The target was a DUF3303 domain-containing protein from Paenibacillus, or possibly one domain of it. The site was a surface of helices and loops, combining charged side chains with small and hydrophobic ones. The binder was a 126-residue nanobody.

Target sequence: MYACMMEYRIEDKHREEYLDWLRQLAETHPQAILYEGTDQHGLFVEVWPASTAEEAQRIQDAARAGAAPWRELTVWTGGKINAWSFRRLT

Starting nanobody: EVQLVESGGGLVQPGGSLRLSCAASGRTDSIYYMAWFRQAPGQEREFVAGIDLDDGKTLYADSVRGRFTNSRDNSKNTLYLQMNSLRAEDTAVYYCAAIAGSRRRRRFGALDTIYWGQGTLVTVSS

Folding the sequences together gives this model.
Amino acid sequence: MYACMMEYRIEDKHREEYLDWLRQLAETHPQAILYEGTDQHGLFVEVWPASTAEEAQRIQDAARAGAAPWRELTVWTGGKINAWSFRRLT
Amino acid sequence: EVQLVESGGGLVQPGGSLRLSCAASGRTDSIYYMAWFRQAPGQEREFVAGIDLDDGKTLYADSVRGRFTNSRDNSKNTLYLQMNSLRAEDTAVYYCAAIAGSRRRRRFGALDTIYWGQGTLVTVSS
Repeated sequence: MYACMMEYRIEDKHREEYLDWLRQLAETHPQAILYEGTDQHGLFVEVWPASTAEEAQRIQDAARAGAAPWRELTVWTGGKINAWSFRRLT
Repeated sequence: EVQLVESGGGLVQPGGSLRLSCAASGRTDSIYYMAWFRQAPGQEREFVAGIDLDDGKTLYADSVRGRFTNSRDNSKNTLYLQMNSLRAEDTAVYYCAAIAGSRRRRRFGALDTIYWGQGTLVTVSS
């Protein structure tokens, strides 16, 4: 089991649009695990499970490139989306 | 199917410049995003620069911002990477990537297909 994790910041002026987008993302990709930061305002994390390292890398590449579904996200974040791939240890 | 062919790699001294090209052919009408990635020996492939083919918006990795410029020709079938102020750490194989999908359904559908070129080597050394 693997995962791609990504993090980014959403300014308050984009928050309403972003949360609407996030609800739609959750409906179409229920496997994604979505978090909001508790001690950093506007910080968000997406965790995307993957069956293989190749799949995790593909998700990472797509998010970093700003491909769908993350295309609108590049506008709100100014292109600052951090993404990494992980192997699950447990 | 989409085919991508990179060219323009070579040996260059630190502080020099190089221009990479990526020619796309085949079923290119579904491509909506193109990007450059690079991979140094023993390292993971990393994003360098991307361009949205609908609105022309560009994205750059922080390590290359201000030194590299992504662009395309008017036909939208060729992507260029102008690399200035090159450093030893820019040494890598540079890959072109193209992302294709249905524009009407790509926002929340399945992940779109990524096509890769074979890469072109850039070596920055004295």

All structures and effects on binding were computed, not measured, and may be mistaken. Residues are numbered sequentially along each chain, not by an antibody scheme. Every mutation was in the nanobody, and each mutant was compared with the template, the best design up to that point.

In the starting model, nanobody Tyr33, Phe37 and Phe47 gathered around target Ala65, while CDR2 reached target Arg71 and Thr74. CDR3 met target His29, Asp61, Ala62 and Ala67.

## Mutant 1: Thr113Glu

Thr113Glu reduced predicted binding. This CDR3 threonine had no steady target contact, and the mutant could not be placed with confidence, so the contacts offered no explanation.

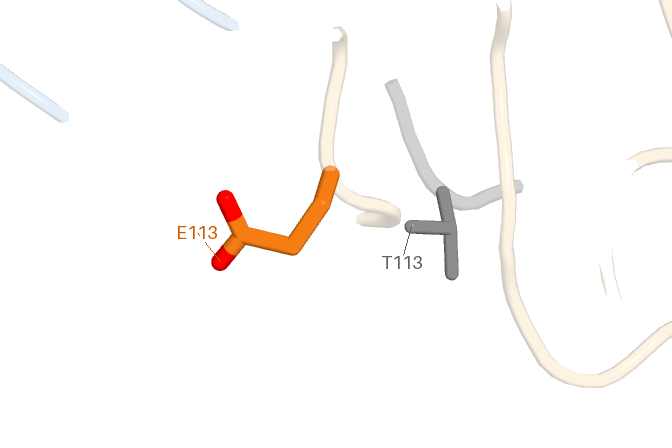
Thr113Glu, with no target residue near enough to draw; close-ups show the old side chain in gray, the new in orange and target residues in blue. In every panel, a dashed line is a polar contact in that particular model; only those that persist from model to model count as bonds in the text.

## Mutant 2: Asp112Asn

With Asp112Asn, predicted binding was weaker. The mutation removed a CDR3 charge that had no lasting target partner. The resulting pose was too uncertain to reveal a cause.

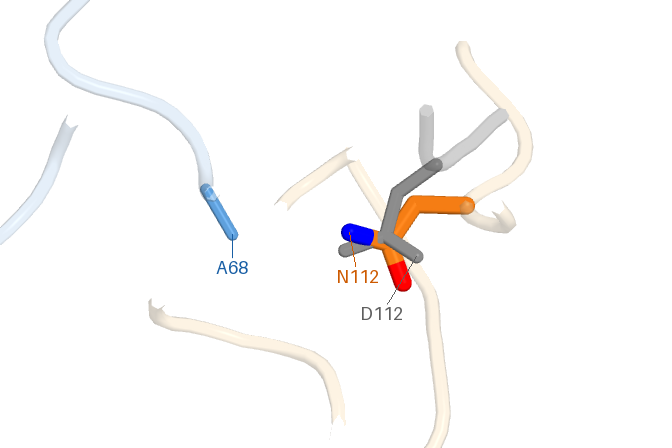
Asp112Asn, overlaid on the template pose, near target Ala68.

## Mutant 3: Gly109Pro

The predicted effect of Gly109Pro was negative. The CDR3 glycine made no consistent contact, and no reliable pose emerged for the mutant. Proline restricts the backbone and lacks an amide hydrogen, either of which might have disturbed the loop.

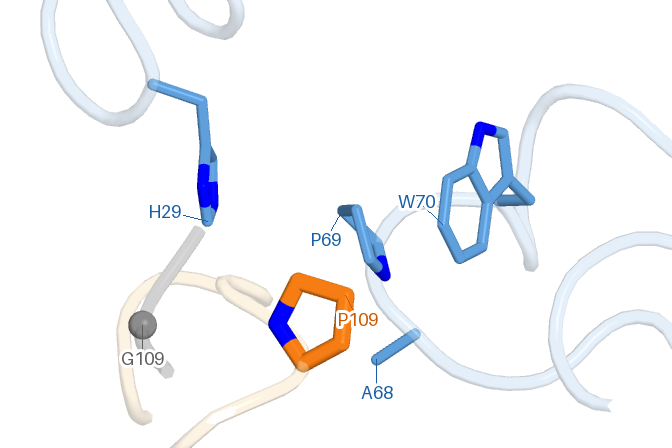
Gly109Pro, overlaid on the template pose, with target His29, Ala68, Pro69 and Trp70.

## Mutant 4: Tyr32Trp

Tyr32Trp weakened predicted binding. The CDR1 tyrosine had no stable hold on the target, and the larger tryptophan left the pose uncertain, with no contacts to interpret.

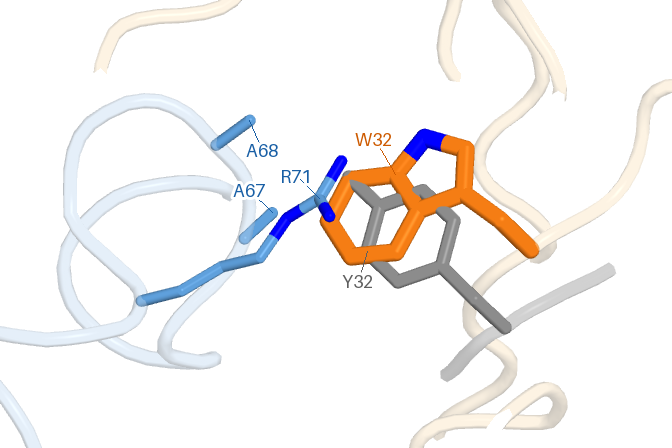
Tyr32Trp beside target Ala67, Ala68 and Arg71.

## Mutant 5: Leu59Ile

Predicted binding was reduced by Leu59Ile. The CDR2 leucine had rested against target Thr74, whereas the mutant had no dependable pose. Isoleucine is equally large but branches nearer the backbone, so shape may have mattered.

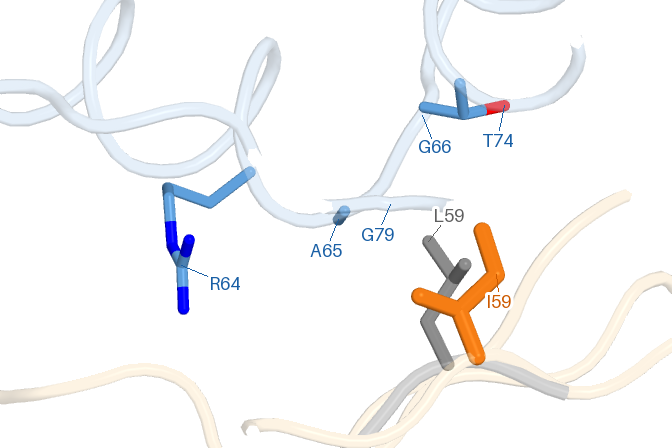
Leu59Ile with target Arg64, Ala65, Gly66, Thr74 and Gly79.

## Mutant 6: Tyr33Ile

Tyr33Ile improved predicted binding. In CDR1, tyrosine had packed against target Ala65 and hydrogen-bonded to its backbone. Isoleucine gave up that bond but lay along target Ala65, Gly66 and Ala67. Nanobody Tyr32 also gained packing against target Ala67 and Arg71, as did nanobody Leu111 against target Ile59. A compact hydrophobic side chain probably let the binder settle closer to this run of small residues. The mutant became the template.

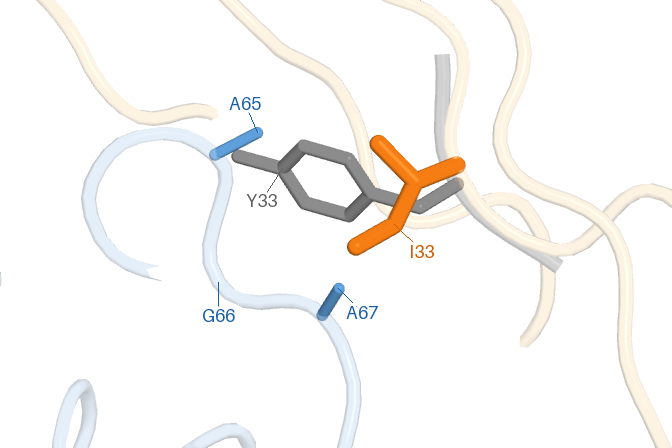
Tyr33Ile against target Ala65, Gly66 and Ala67.

## Mutant 7: Leu59Phe

Leu59Phe gave weaker predicted binding, although the ring kept leucine's contact with target Thr74 and also reached target Gly79. Together with the isoleucine result, this suggested that leucine's shape suited the spot better than other hydrophobic bulk.

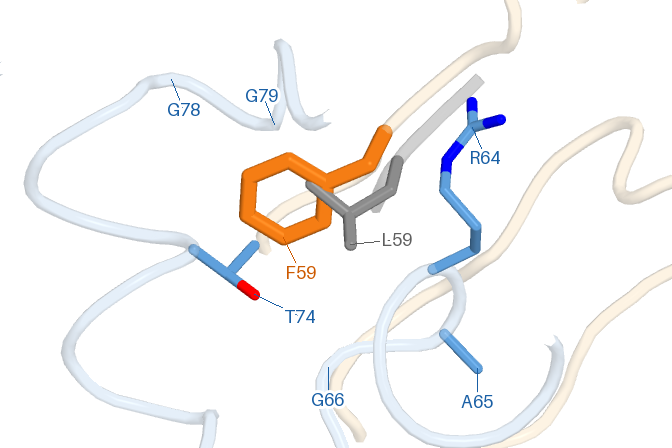
Leu59Phe near target Thr74, Gly78 and Gly79.

## Mutant 8: Gly109Ala

Gly109Ala left predicted binding essentially unchanged and was not retained. In the current template, glycine formed a backbone hydrogen bond with target His29; alanine only grazed target His29, Ala68 and Pro69. The position apparently tolerated a methyl group without profiting from it.

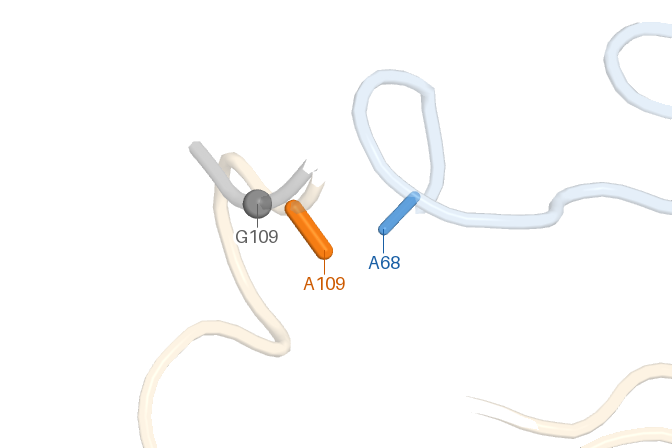
Gly109Ala beside target Ala68.

## Mutant 9: Ile99Leu

For Ile99Leu, the predicted effect was negative. This CDR3 isoleucine had packed against target Ala67, and leucine touched both that residue and target Ala65. The added contact did not explain the loss, though the altered branching may have fitted less well.

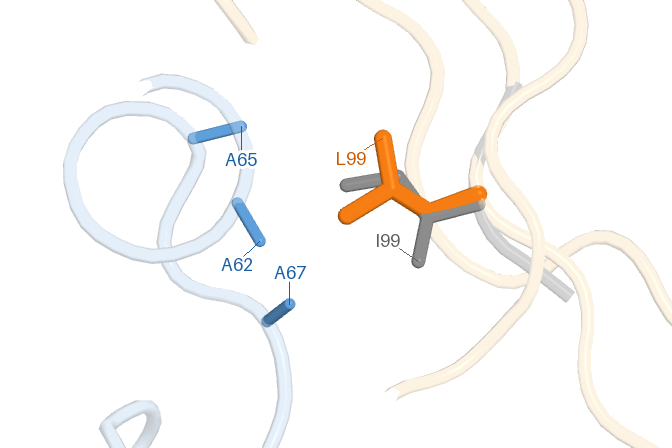
Ile99Leu with target Ala62, Ala65 and Ala67.

## Mutant 10: Tyr32Trp

On the Ile33 template, Tyr32Trp greatly reduced predicted binding. Tyrosine now lay against target Ala67 and Arg71 and hydrogen-bonded to the backbone of target Ala68. Tryptophan packed against all three but lost the bond, and nanobody Leu111 parted from target Ile59. Nanobody Arg65 also moved away from the like-charged target Lys80, but any relief was insufficient. The larger ring probably could not reproduce tyrosine's combination of fit and hydrogen bonding.

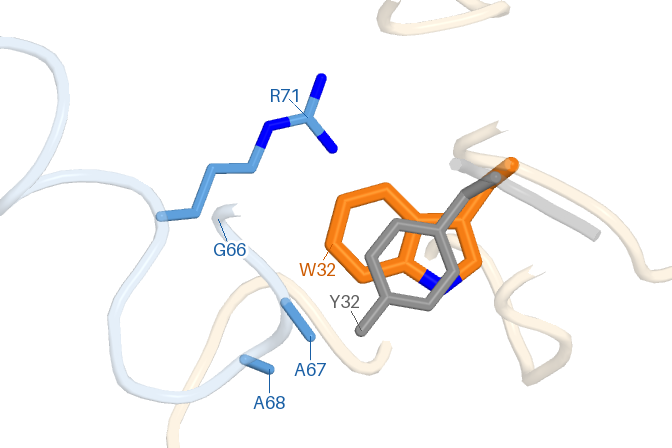
Tyr32Trp with target Gly66, Ala67, Ala68 and Arg71.

## Mutant 11: Arg106Asn

Predicted binding was about the same with Arg106Asn, and the template was kept. The CDR3 arginine had brushed target Ala68, and asparagine was similarly peripheral, near target Gln24 and Thr28. A new backbone hydrogen bond between nanobody Arg45 and target Gln57 brought no net gain.

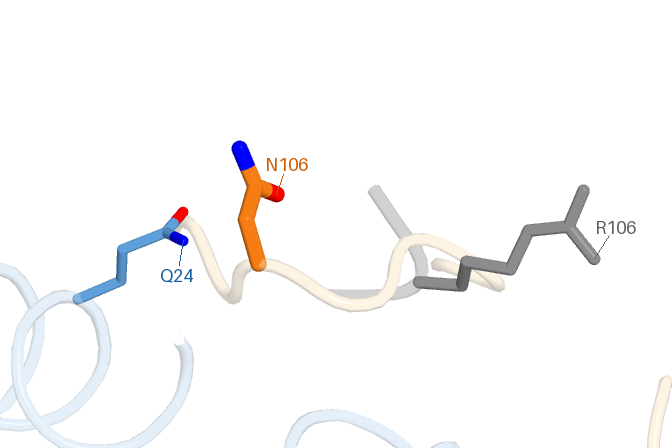
Arg106Asn near target Gln24, with the template overlaid on the mutant pose.

## Mutant 12: Asp52Val

Asp52Val reduced predicted binding. The CDR2 aspartate had formed a salt bridge with target Arg71, which valine scarcely reached. Loss of that charge pairing was the likely cause.

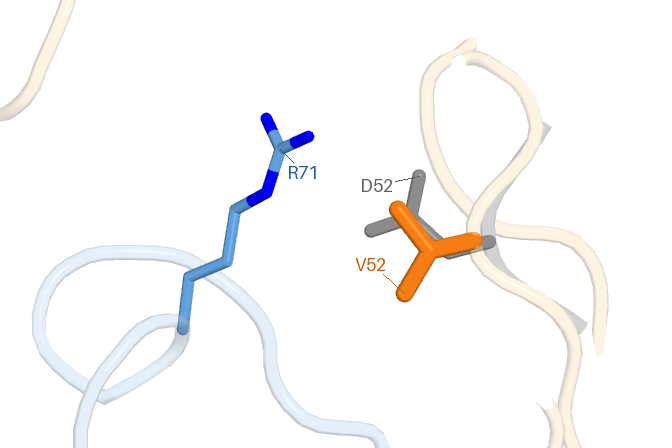
Asp52Val facing target Arg71.

## Mutant 13: Tyr32Arg

Predicted binding was much weaker with Tyr32Arg. No trustworthy pose replaced tyrosine's contacts with target Ala67, Ala68 and Arg71. Like tryptophan, arginine presumably could not match tyrosine's fit, and its positive charge may also have repelled target Arg71.

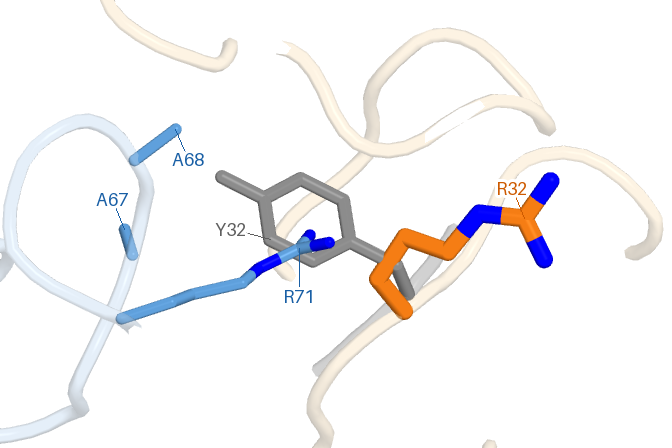
Tyr32Arg with target Ala67, Ala68 and Arg71.

## Mutant 14: Ile99Gly

Ile99Gly had a strongly negative predicted effect. Removing the side chain abolished its packing against target Ala67. New contacts from nanobody Phe37 to target Ala65 and from nanobody Leu59 to target Gly79 did not compensate. The position seemed to need hydrophobic volume, preferably in isoleucine's shape.

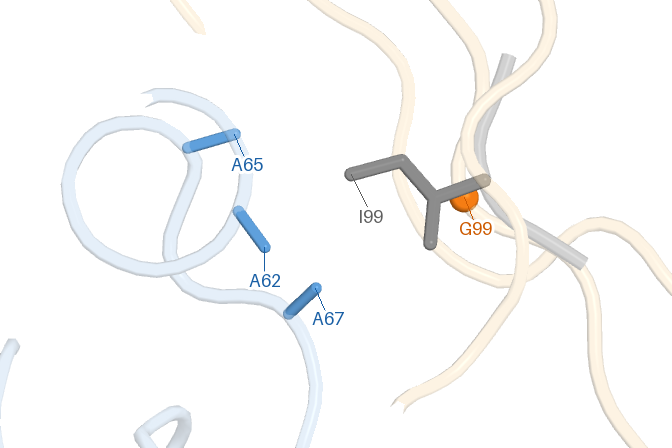
Ile99Gly with target Ala62, Ala65 and Ala67.

## Mutant 15: Asp112Trp

Asp112Trp sharply reduced predicted binding. Aspartate had only skimmed target Ala68, and the mutant's placement was unreliable. Since asparagine had also fared poorly, the carboxylate may have supported the CDR3 conformation, although the contacts could not establish this.

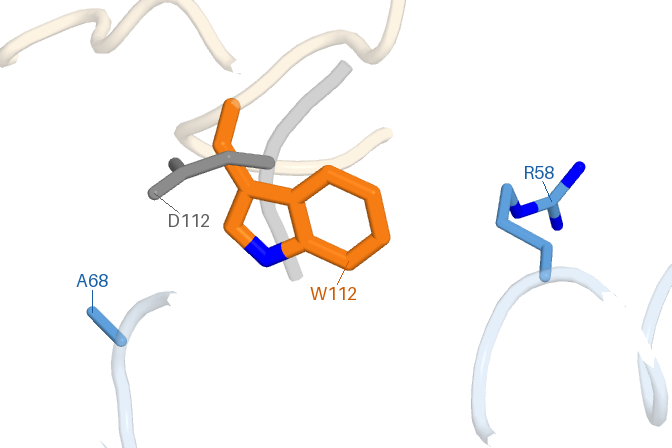
Asp112Trp, overlaid on the template pose, near target Arg58 and Ala68.

## Mutant 16: Ile33Phe

Ile33Phe made predicted binding far weaker. Isoleucine's packing along target Ala65, Gly66 and Ala67 gave way to an uncertain pose. Both aromatic residues tried here were inferior to isoleucine, suggesting that a ring was too bulky for this loop.

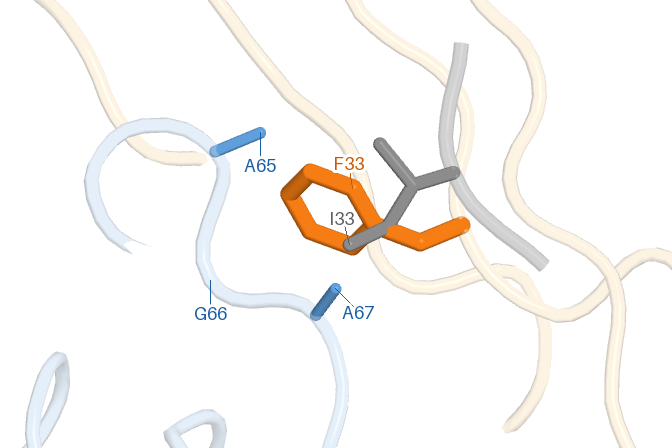
Ile33Phe against target Ala65, Gly66 and Ala67.

## Mutant 17: Thr113Glu

Made on the Ile33 template, Thr113Glu strengthened predicted binding. Threonine had no steady contact, whereas glutamate lightly touched target Arg58. No salt bridge appeared, but a looser attraction between opposite charges was plausible. The same mutation had been unfavorable in the starting design, so its benefit seemed to depend on the interface formed with Ile33. This mutant became the template.

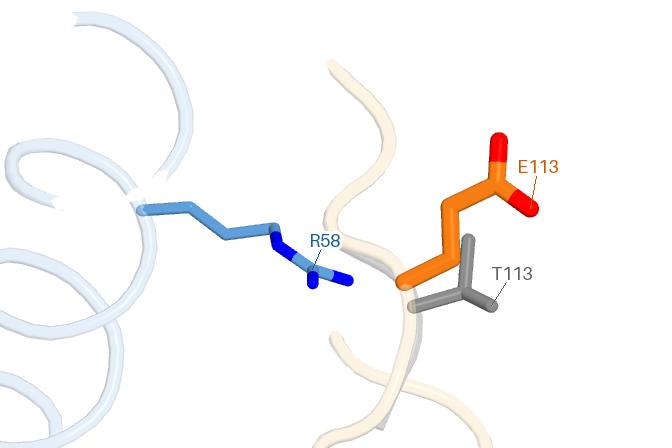
Thr113Glu near target Arg58.

## Mutant 18: Ile114Leu

The predicted effect of Ile114Leu was negative. In CDR3, isoleucine had packed against target Arg58, Asp61 and Ala62, and leucine kept only the latter two. The reduced coverage of this helix probably outweighed any benefit from nanobody Arg65 moving away from target Lys80.

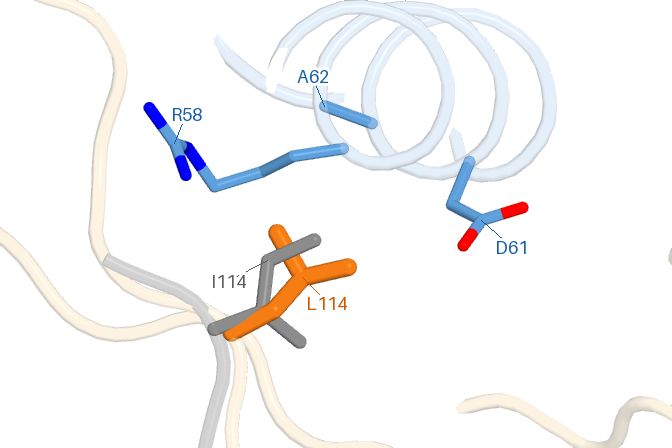
Ile114Leu with target Arg58, Asp61 and Ala62.

## Mutant 19: Lys57Phe

Lys57Phe weakened predicted binding. The CDR2 lysine had made only glancing contact with target Val75; phenylalanine packed against target Val75 and Arg71, and the pose shifted. Nanobody Asp55 replaced Asp54 in a salt bridge with target Arg71, while nanobody Leu59 and Arg106 gained contacts with target Gly79 and Thr28, respectively. However, nanobody Tyr32 lost its packing against target Arg71, as did nanobody Arg107 against target Glu72. The ring appeared to gain local contact at the expense of a better overall arrangement.

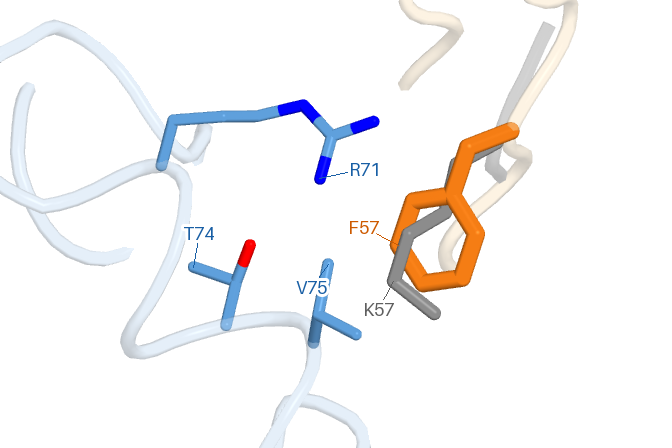
Lys57Phe with target Arg71, Thr74 and Val75.

## The final design

The best design was mutant 17, carrying Tyr33Ile + Thr113Glu. Its predicted binding was far stronger than that of the starting nanobody, and its interface was modelled with moderate confidence.

Final nanobody: EVQLVESGGGLVQPGGSLRLSCAASGRTDSIYIMAWFRQAPGQEREFVAGIDLDDGKTLYADSVRGRFTNSRDNSKNTLYLQMNSLRAEDTAVYYCAAIAGSRRRRRFGALDEIYWGQGTLVTVSS

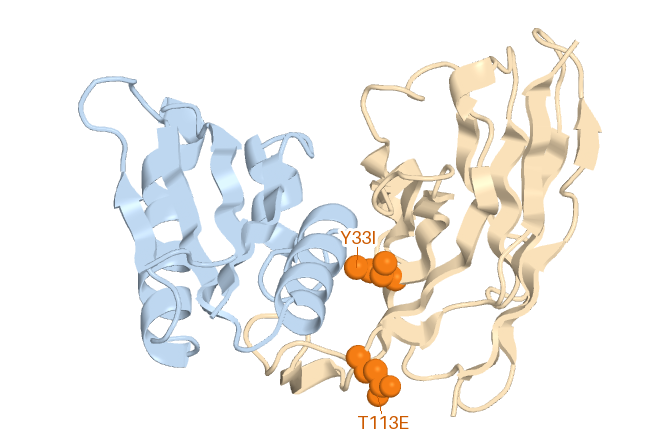
The final complex, with the target in pale blue, the nanobody in pale orange and the side chains at mutated positions 33 and 113 as orange spheres.

The predictions favored close packing on the target loop around Ala67, using isoleucine at nanobody positions 33 and 99 and a hydrogen-bonding tyrosine at 32. They also preferred nanobody Leu59 against target Thr74 and nanobody Ile114 against the helix bearing target Arg58. Acidic side chains were favored at nanobody position 52, opposite target Arg71, at 112 for unclear reasons, and at 113 once Ile33 was present.

Other modelled contacts were not tested by mutation. Nanobody Phe108 covered target Trp21, Gln24, Leu25 and Thr28, nanobody Leu111 met target Ile59 and Trp70, and framework Phe37, Phe47 and Trp116 lay against target Asp61, Arg64 and Ala65. Salt bridges joined nanobody Arg45, Asp54, Asp62 and Arg107 to target Asp61, Arg71, Lys80 and Glu72, respectively.

The predictions disfavored aromatic rings at nanobody positions 33, 57, 59 and 112, tryptophan or arginine at 32, glycine at 99 and proline at 109. Even exchanges between leucine and isoleucine were unfavorable at 59, 99 and 114. Overall, they favored well-fitted side chains and complementary charges over added bulk.